Mutating a nanobody against a PRC-barrel protein

The target is the PRC-barrel domain-containing protein from Thermogymnomonas acidicola.

Target sequence: MKKFVSDLLKKSVATSDGTVVGSVENLRIDQSSGELKSIVVQPTRGMKLLDPSTEGEFERDPDGRYLIPIALMRSFRDICVVDVKIQQKQ

Starting nanobody, numbered sequentially along its chain: QVQLVESGGGLVQAGGSLRLSCAASGNIFGLNIMGWYRQTPGSQRELVATINARDGKYAGNTNYVDSVKGRFTISGDNAKNTVYLQMSSLKPEDTAVYYCNLDRLDTRRLEIDDYWGQGTQVTVSS

Structure prediction before any mutation:
Amino acid sequence: MKKFVSDLLKKSVATSDGTVVGSVENLRIDQSSGELKSIVVQPTRGMKLLDPSTEGEFERDPDGRYLIPIALMRSFRDICVVDVKIQQKQ
Amino acid sequence: QVQLVESGGGLVQAGGSLRLSCAASGNIFGLNIMGWYRQTPGSQRELVATINARDGKYAGNTNYVDSVKGRFTISGDNAKNTVYLQMSSLKPEDTAVYYCNLDRLDTRRLEIDDYWGQGTQVTVSS
């Protein structure tokens, strides 16, 4: 049963503990290899997403969307579950 | 194309232990979520445990349903391309058909694949 990675578009994105943090707005492919490297996440308003390994904020594009490495995805069946931390707006 | 073969099921008394094995064959490039689901007649398959891998290397990121935490352990053997479910302190409510599952996101083909094993019966007697 095969689907395309475009099926990820518009799926909700949540942390492993179930907090919804945004939605998949786009897919980013590495130009040189043609490999899918990141999902582009439109965050829920006021949400900051933190890289669990560095505890720093993930890269954002000029529109404020997050570039989340595909390697942090833990599930993609119904919703996209990603291994990220969140910080409430200060 | 990936094929999954389960083994290790059987009959065991309550409090006993079993180890299930799931051997994967074929190309497992990309992001792989391997795991175990279980099903009783008349019910939907329920998640038991998952373990994440990238390009066939298990990273140890695991997830368990609450009812098995502390009793079941999922692990992978990279050299054998095999995932194990160690089941301890088994209860009669653990009786089910256990299915190995692979969700794969192929980062080069840009495809998402879903594979299931044939299932192995686990029966826990009181």

Every structure described here, and every gain, loss or lack of change in binding, is a computational estimate rather than a measurement.

As a result of D114L, predicted affinity toward the target falls below that of the starting design. Asp114, in the binder's CDR3 loop, forms a salt bridge with target Arg77, whereas leucine only grazes target Met1 and Arg77. Losing the charge pair is the likely cost, and the starting design remains the running best.

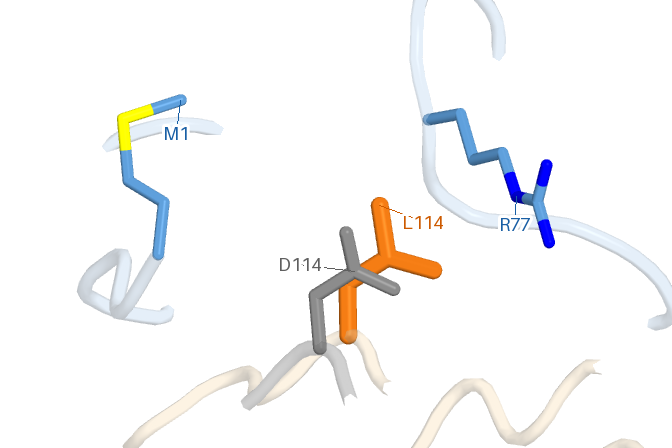
D114L is shown near target Met1 and Arg77, with the old side chain gray, the new one orange and the target's residues blue. Only one of the repeated predictions is pictured each time, with dashes for its possible hydrogen bonds; the description keeps to bonds found in a majority of the models.

For R108H, also in CDR3, the computed binding verdict is unfavorable. Binder Arg108 lies against target Glu35 and forms a salt bridge with it. Histidine, shorter and mostly uncharged, keeps the contact but loses the bridge, which probably explains the decline. Elsewhere, target Arg74 trades its contact with binder Asn61 for a hydrogen bond to the backbone of binder Thr62.

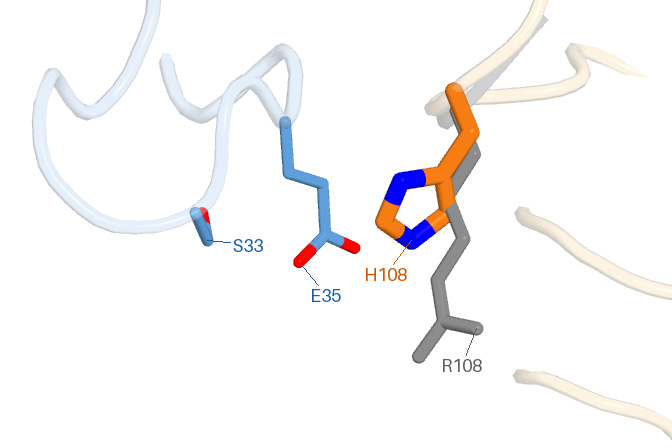
R108H is shown with target Ser33 and Glu35.

The binder with L105Y is predicted to bind far less avidly than the running best. Leu105 in CDR3 sits against a hydrophobic patch of target Val5, Leu36 and Phe76. The variant cannot be placed reliably on the target, so its contacts are unknown, but a rigid ring with a polar tip may fit this patch poorly.

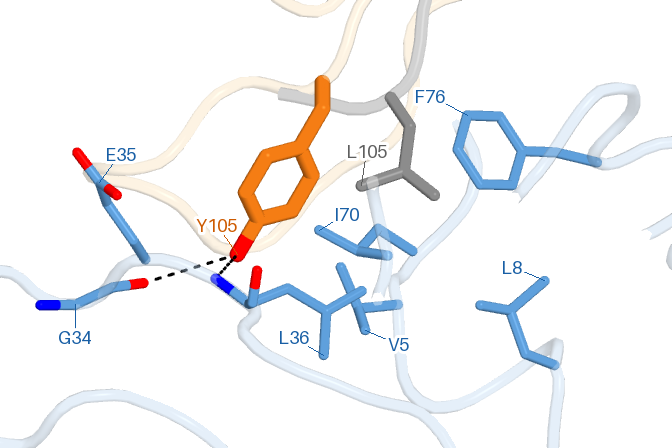
L105Y is shown among target residues including Val5, Leu36, Ile70 and Phe76.

The next variant carries L110N, and modelled binding is greatly diminished. Leu110 in CDR3 makes a backbone-to-backbone hydrogen bond with target Val5 and rests against target Val5 and Ile29. No dependable binding arrangement emerges with asparagine, whose polar amide is presumably a poor partner for these hydrocarbon side chains.

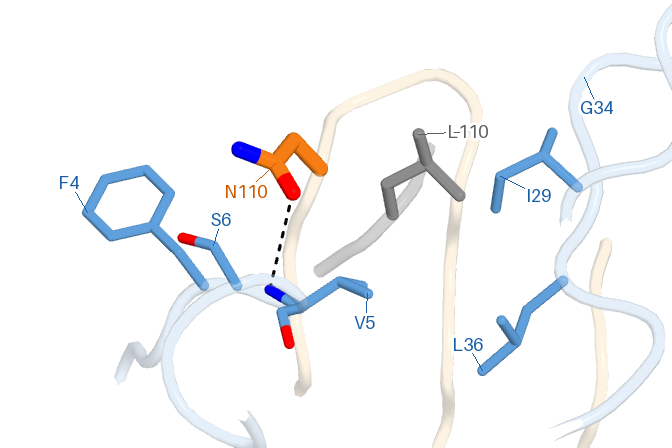
L110N is shown with target residues including Val5, Ile29 and Leu36.

With T107L, a large amount of predicted affinity is lost. Thr107 in CDR3 pairs its backbone with that of target Leu36, and the variant has no trustworthy placement to compare. Leucine could in principle make the same hydrogen bond, so that contact does not explain the loss.

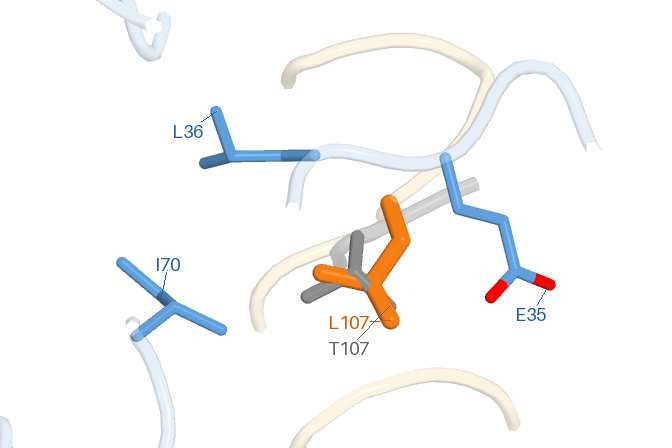
T107L is shown beside target Glu35, Leu36 and Ile70.

For D103L, the computed binding verdict is favorable. Asp103 in CDR3 touches target Phe76 and forms a salt bridge with target Arg77. Leucine gives up the bridge but lies against both residues, suggesting that nonpolar contact with the ring and the arginine's long stem is worth more here than a charge pair. Binder Asp113 also gains a salt bridge to target Lys2, while binder Ile33 loses contact with target Arg74. D103L is carried forward into the running best.

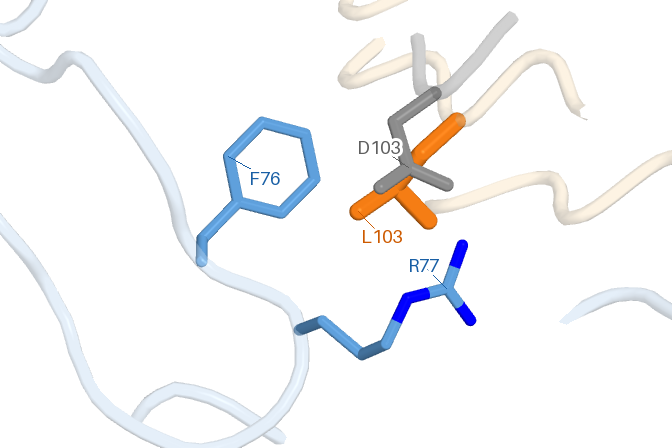
D103L is shown with target Phe76 and Arg77.

The binder with L110S is expected to bind far less avidly than this new running best. Binder Leu110 now contacts target Val5, Ile29 and Leu36 and keeps its backbone bond to Val5. The serine variant yields no reliable complex, plausibly because a small polar side chain cannot cover that hydrophobic surface.

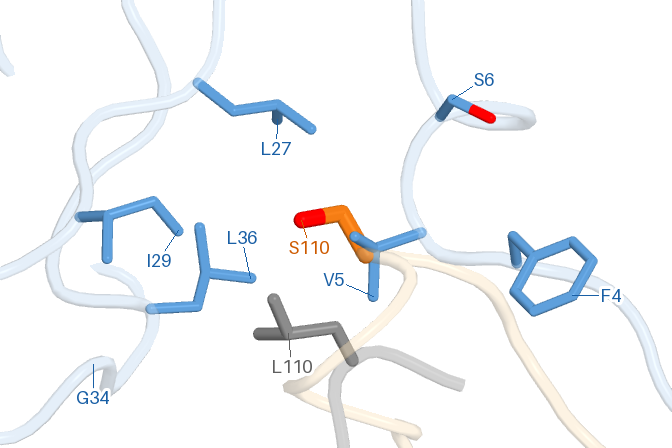
The L110S variant is laid onto the earlier design's pose, near target Val5, Ile29 and Leu36.

When N101Y is examined, modelled binding is sharply diminished. Asn101 in CDR3 makes a hydrogen bond to target Arg77, and with tyrosine the binder's position on the target becomes uncertain. The much larger ring may both forfeit that bond and crowd its surroundings.

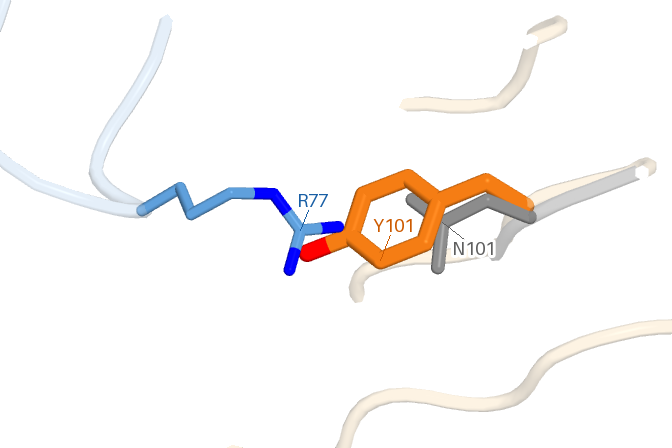
The N101Y variant is laid onto the earlier design's pose, beside target Arg77.

As a result of L105M, predicted affinity is gained. In the running best, binder Leu105 contacts target Val5, Ile70 and Phe76. Methionine keeps these and also reaches target Met73, so its flexible, unbranched chain may follow a surface that tyrosine cannot. Nearby, binder Leu103 picks up target Ser75, binder Ile33 trades target Ser75 for Arg74, and binder Asn52 moves its hydrogen bond from the backbone of target Arg74 to that of Met73. The running best becomes D103L+L105M.

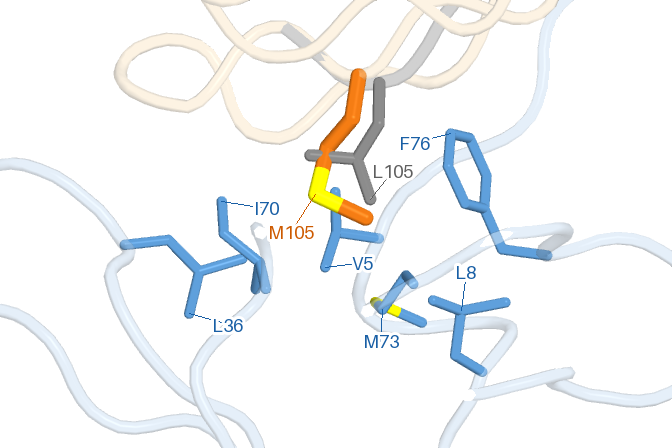
L105M is shown among target residues including Val5, Ile70, Met73 and Phe76.

For T107Y, the computed binding verdict is neutral. In this background, binder Thr107 hydrogen-bonds to target Glu35 as well as to the backbone of target Leu36. Tyrosine keeps the backbone pairing and replaces the other bond with packing against target Glu35 and Ile70. The exchange appears roughly even, and the mutation is not kept.

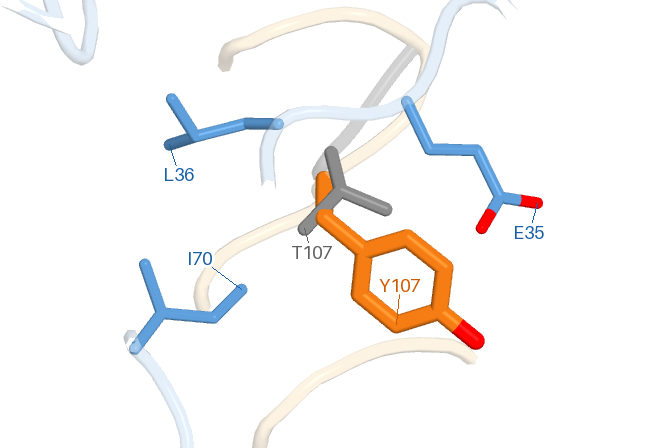
T107Y is shown with target Glu35, Leu36 and Ile70.

The binder with L110N, now added to D103L+L105M, is predicted to bind far less avidly than the running best. Once more, no credible complex replaces the one in which binder Leu110 meets target Val5, Ile29 and Leu36. The gains elsewhere in CDR3 do not seem to relieve the need for a hydrophobic residue here.

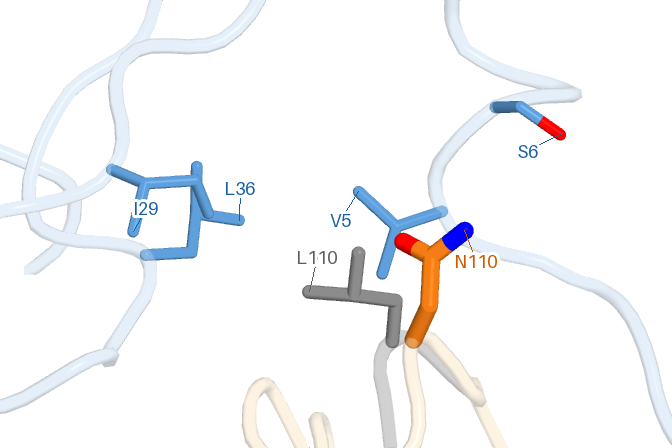
The L110N variant is laid onto the earlier design's pose, near target Val5, Ser6, Ile29 and Leu36.

The next variant carries L31A in CDR1, and modelled binding is diminished. Binder Leu31 leans on target Ile70, whereas alanine only brushes target Ile70 and Phe76. A methyl group is probably too short to preserve this hydrophobic contact.

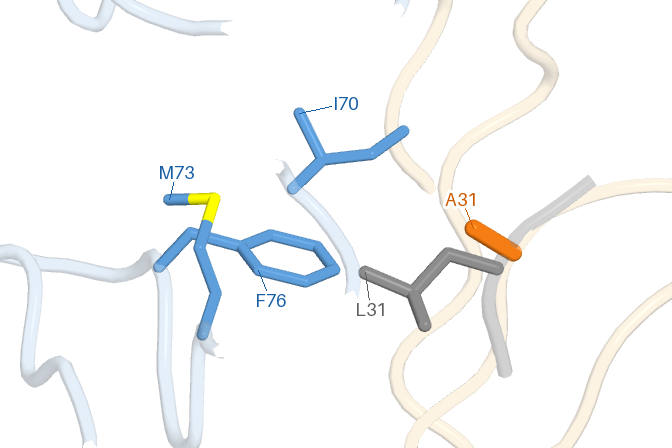
L31A is shown near target Ile70, Met73 and Phe76.

With I112E, predicted affinity drops steeply. Ile112 in CDR3 pairs its backbone with target Lys3 and nestles among target Lys3, Phe4, Val5, Leu8 and Phe76. Glutamate keeps the backbone bond and the Lys3 and Phe76 contacts but loses the rest, as might be expected of a charge in hydrophobic surroundings. Binder Met105 also loses target Ile70, binder Asp113 loses its bridge to target Lys2, and binder Arg109 brings a like charge close to that lysine.

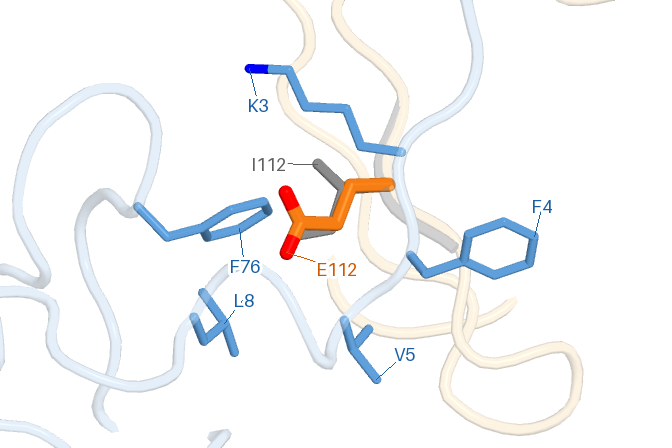
I112E is shown among target Lys3, Phe4, Val5, Leu8 and Phe76.

For I33G, the computed binding verdict is unfavorable. Ile33 in CDR1 contacts target Arg74 and Phe76, while glycine offers only a backbone hydrogen bond to target Arg77. Binder Leu31 gains contact with target Met73 and Arg74, and binder Leu47 with target Arg77. However, the binder loses its Asn52 hydrogen bond, its Asp114 salt bridge and the contact of Leu103 with target Ser75. The isoleucine may therefore help seat its neighbours too.

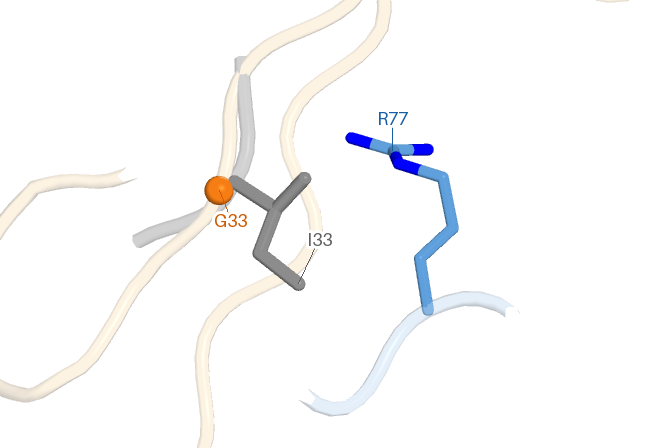
I33G is shown beside target Arg77, with the old binder laid onto the new pose.

The binder with L103F is expected to bind less avidly than the running best. Binder Leu103 touches target Ser75, Phe76 and Arg77; phenylalanine keeps the latter two, while Ser75 passes to binder Ile33. Binder Asn52 shifts from target Met73 to Arg74, and binder Arg108 loses its salt bridge to target Glu35. Shape seems to matter here as well as hydrophobicity.

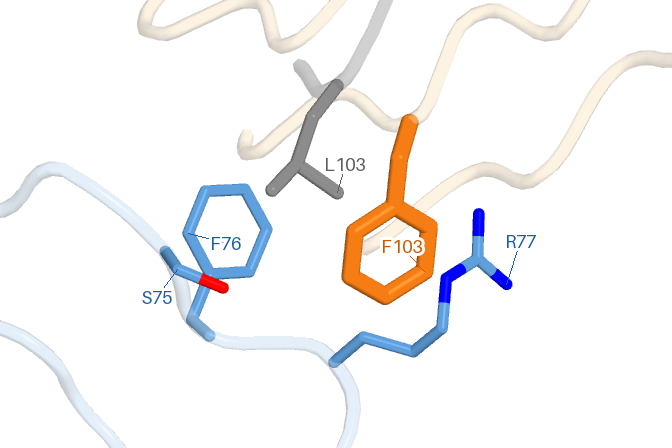
L103F is shown with target Ser75, Phe76 and Arg77.

When the reversion L103D is examined, modelled binding is diminished. Aspartate restores its salt bridge with target Arg77 and still touches target Phe76, but loses target Ser75. Meanwhile, binder Asp114 loses its own bridge to Arg77, and binder Ile112 loses target Phe4. The two aspartates may compete for one arginine in this background, although both pair with it in the starting design.

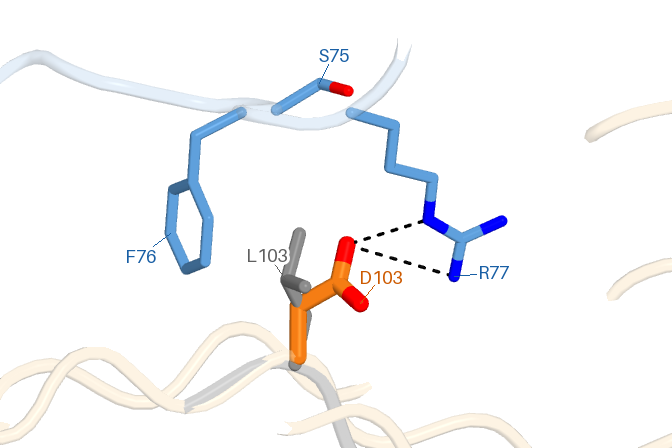
L103D is shown beside target Ser75, Phe76 and Arg77.

As a result of T107Q, much predicted affinity is lost. Glutamine gives up the hydrogen bond from binder Thr107 to target Glu35, but keeps the backbone pairing with target Leu36, adds another bond to that backbone and touches target Ile70. These contacts do not explain so large a drop, especially as tyrosine loses the same Glu35 bond without penalty.

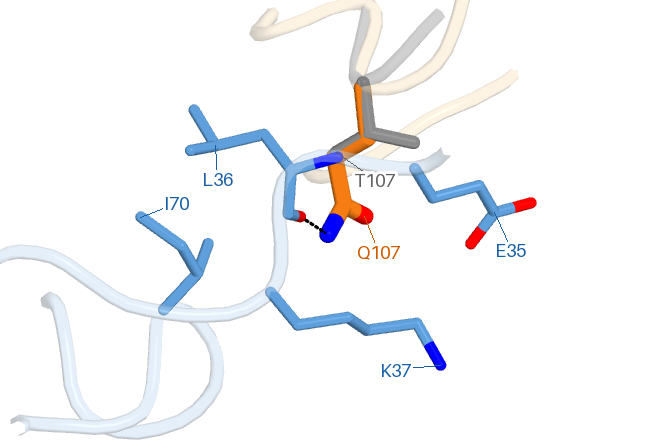
T107Q is shown with target Glu35, Leu36, Lys37 and Ile70.

For F29Y in CDR1, the computed binding verdict is neutral. Binder Phe29 makes only glancing contact with target Glu35, and tyrosine finds no consistent partner on the target. The added hydroxyl probably lies too far toward the edge of the interface to matter, and the mutation is not kept.

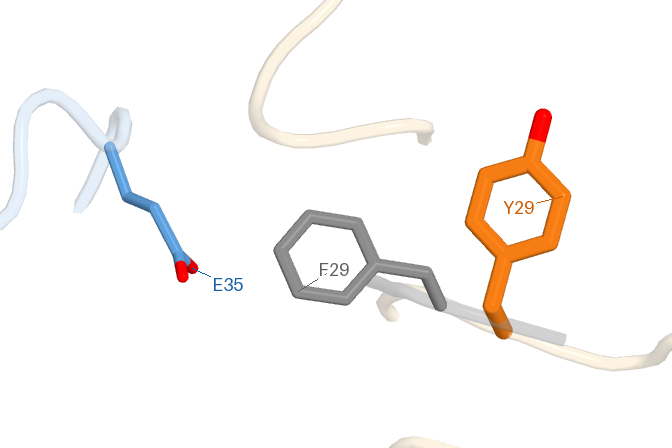
F29Y is shown near target Glu35.

The best design overall is D103L+L105M. It is predicted to bind far better than the starting nanobody, with moderate confidence in the modelled interface.

Final sequence: QVQLVESGGGLVQAGGSLRLSCAASGNIFGLNIMGWYRQTPGSQRELVATINARDGKYAGNTNYVDSVKGRFTISGDNAKNTVYLQMSSLKPEDTAVYYCNLLRMDTRRLEIDDYWGQGTQVTVSS

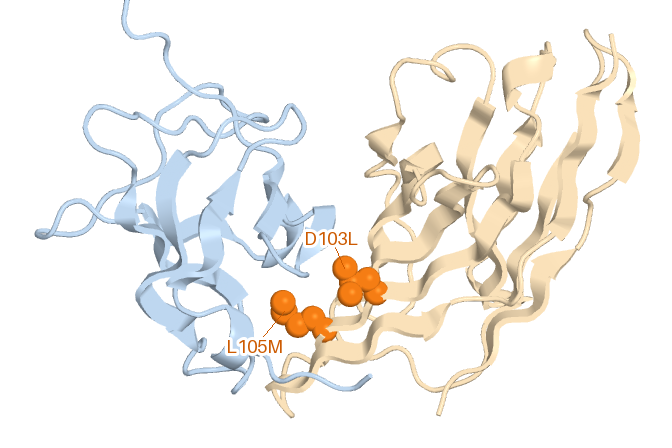
The whole final complex is shown with the target pale blue, the binder pale orange and the side chains changed by D103L+L105M as orange spheres.

Against this target, the predictions favor a CDR3 that covers the hydrophobic surface around target Val5 and Phe76 with nonaromatic, nonpolar side chains: Leu103, Met105, Leu110 and Ile112. Binder Leu31 and Ile33 extend that cover from CDR1, and the backbones of binder residues 107, 110 and 112 pair with target Leu36, Val5 and Lys3, respectively. Around this core, the predictions favor polar partners for the target's charges, with binder Asn101 and Asp114 facing target Arg77 and binder Arg108 facing target Glu35. Binder Glu111 and Asp113 also pair with target Lys2, though no variant tests them.

The predictions argue against polar or charged replacements at binder positions 110 and 112, aromatic rings at 101, 103 and 105, aspartate at 103, very small residues at 31 and 33, and removal of the charges at 108 and 114. Binder position 107 is safest left as threonine: tyrosine is tolerated, but leucine and glutamine both carry large predicted costs for reasons the contacts do not reveal.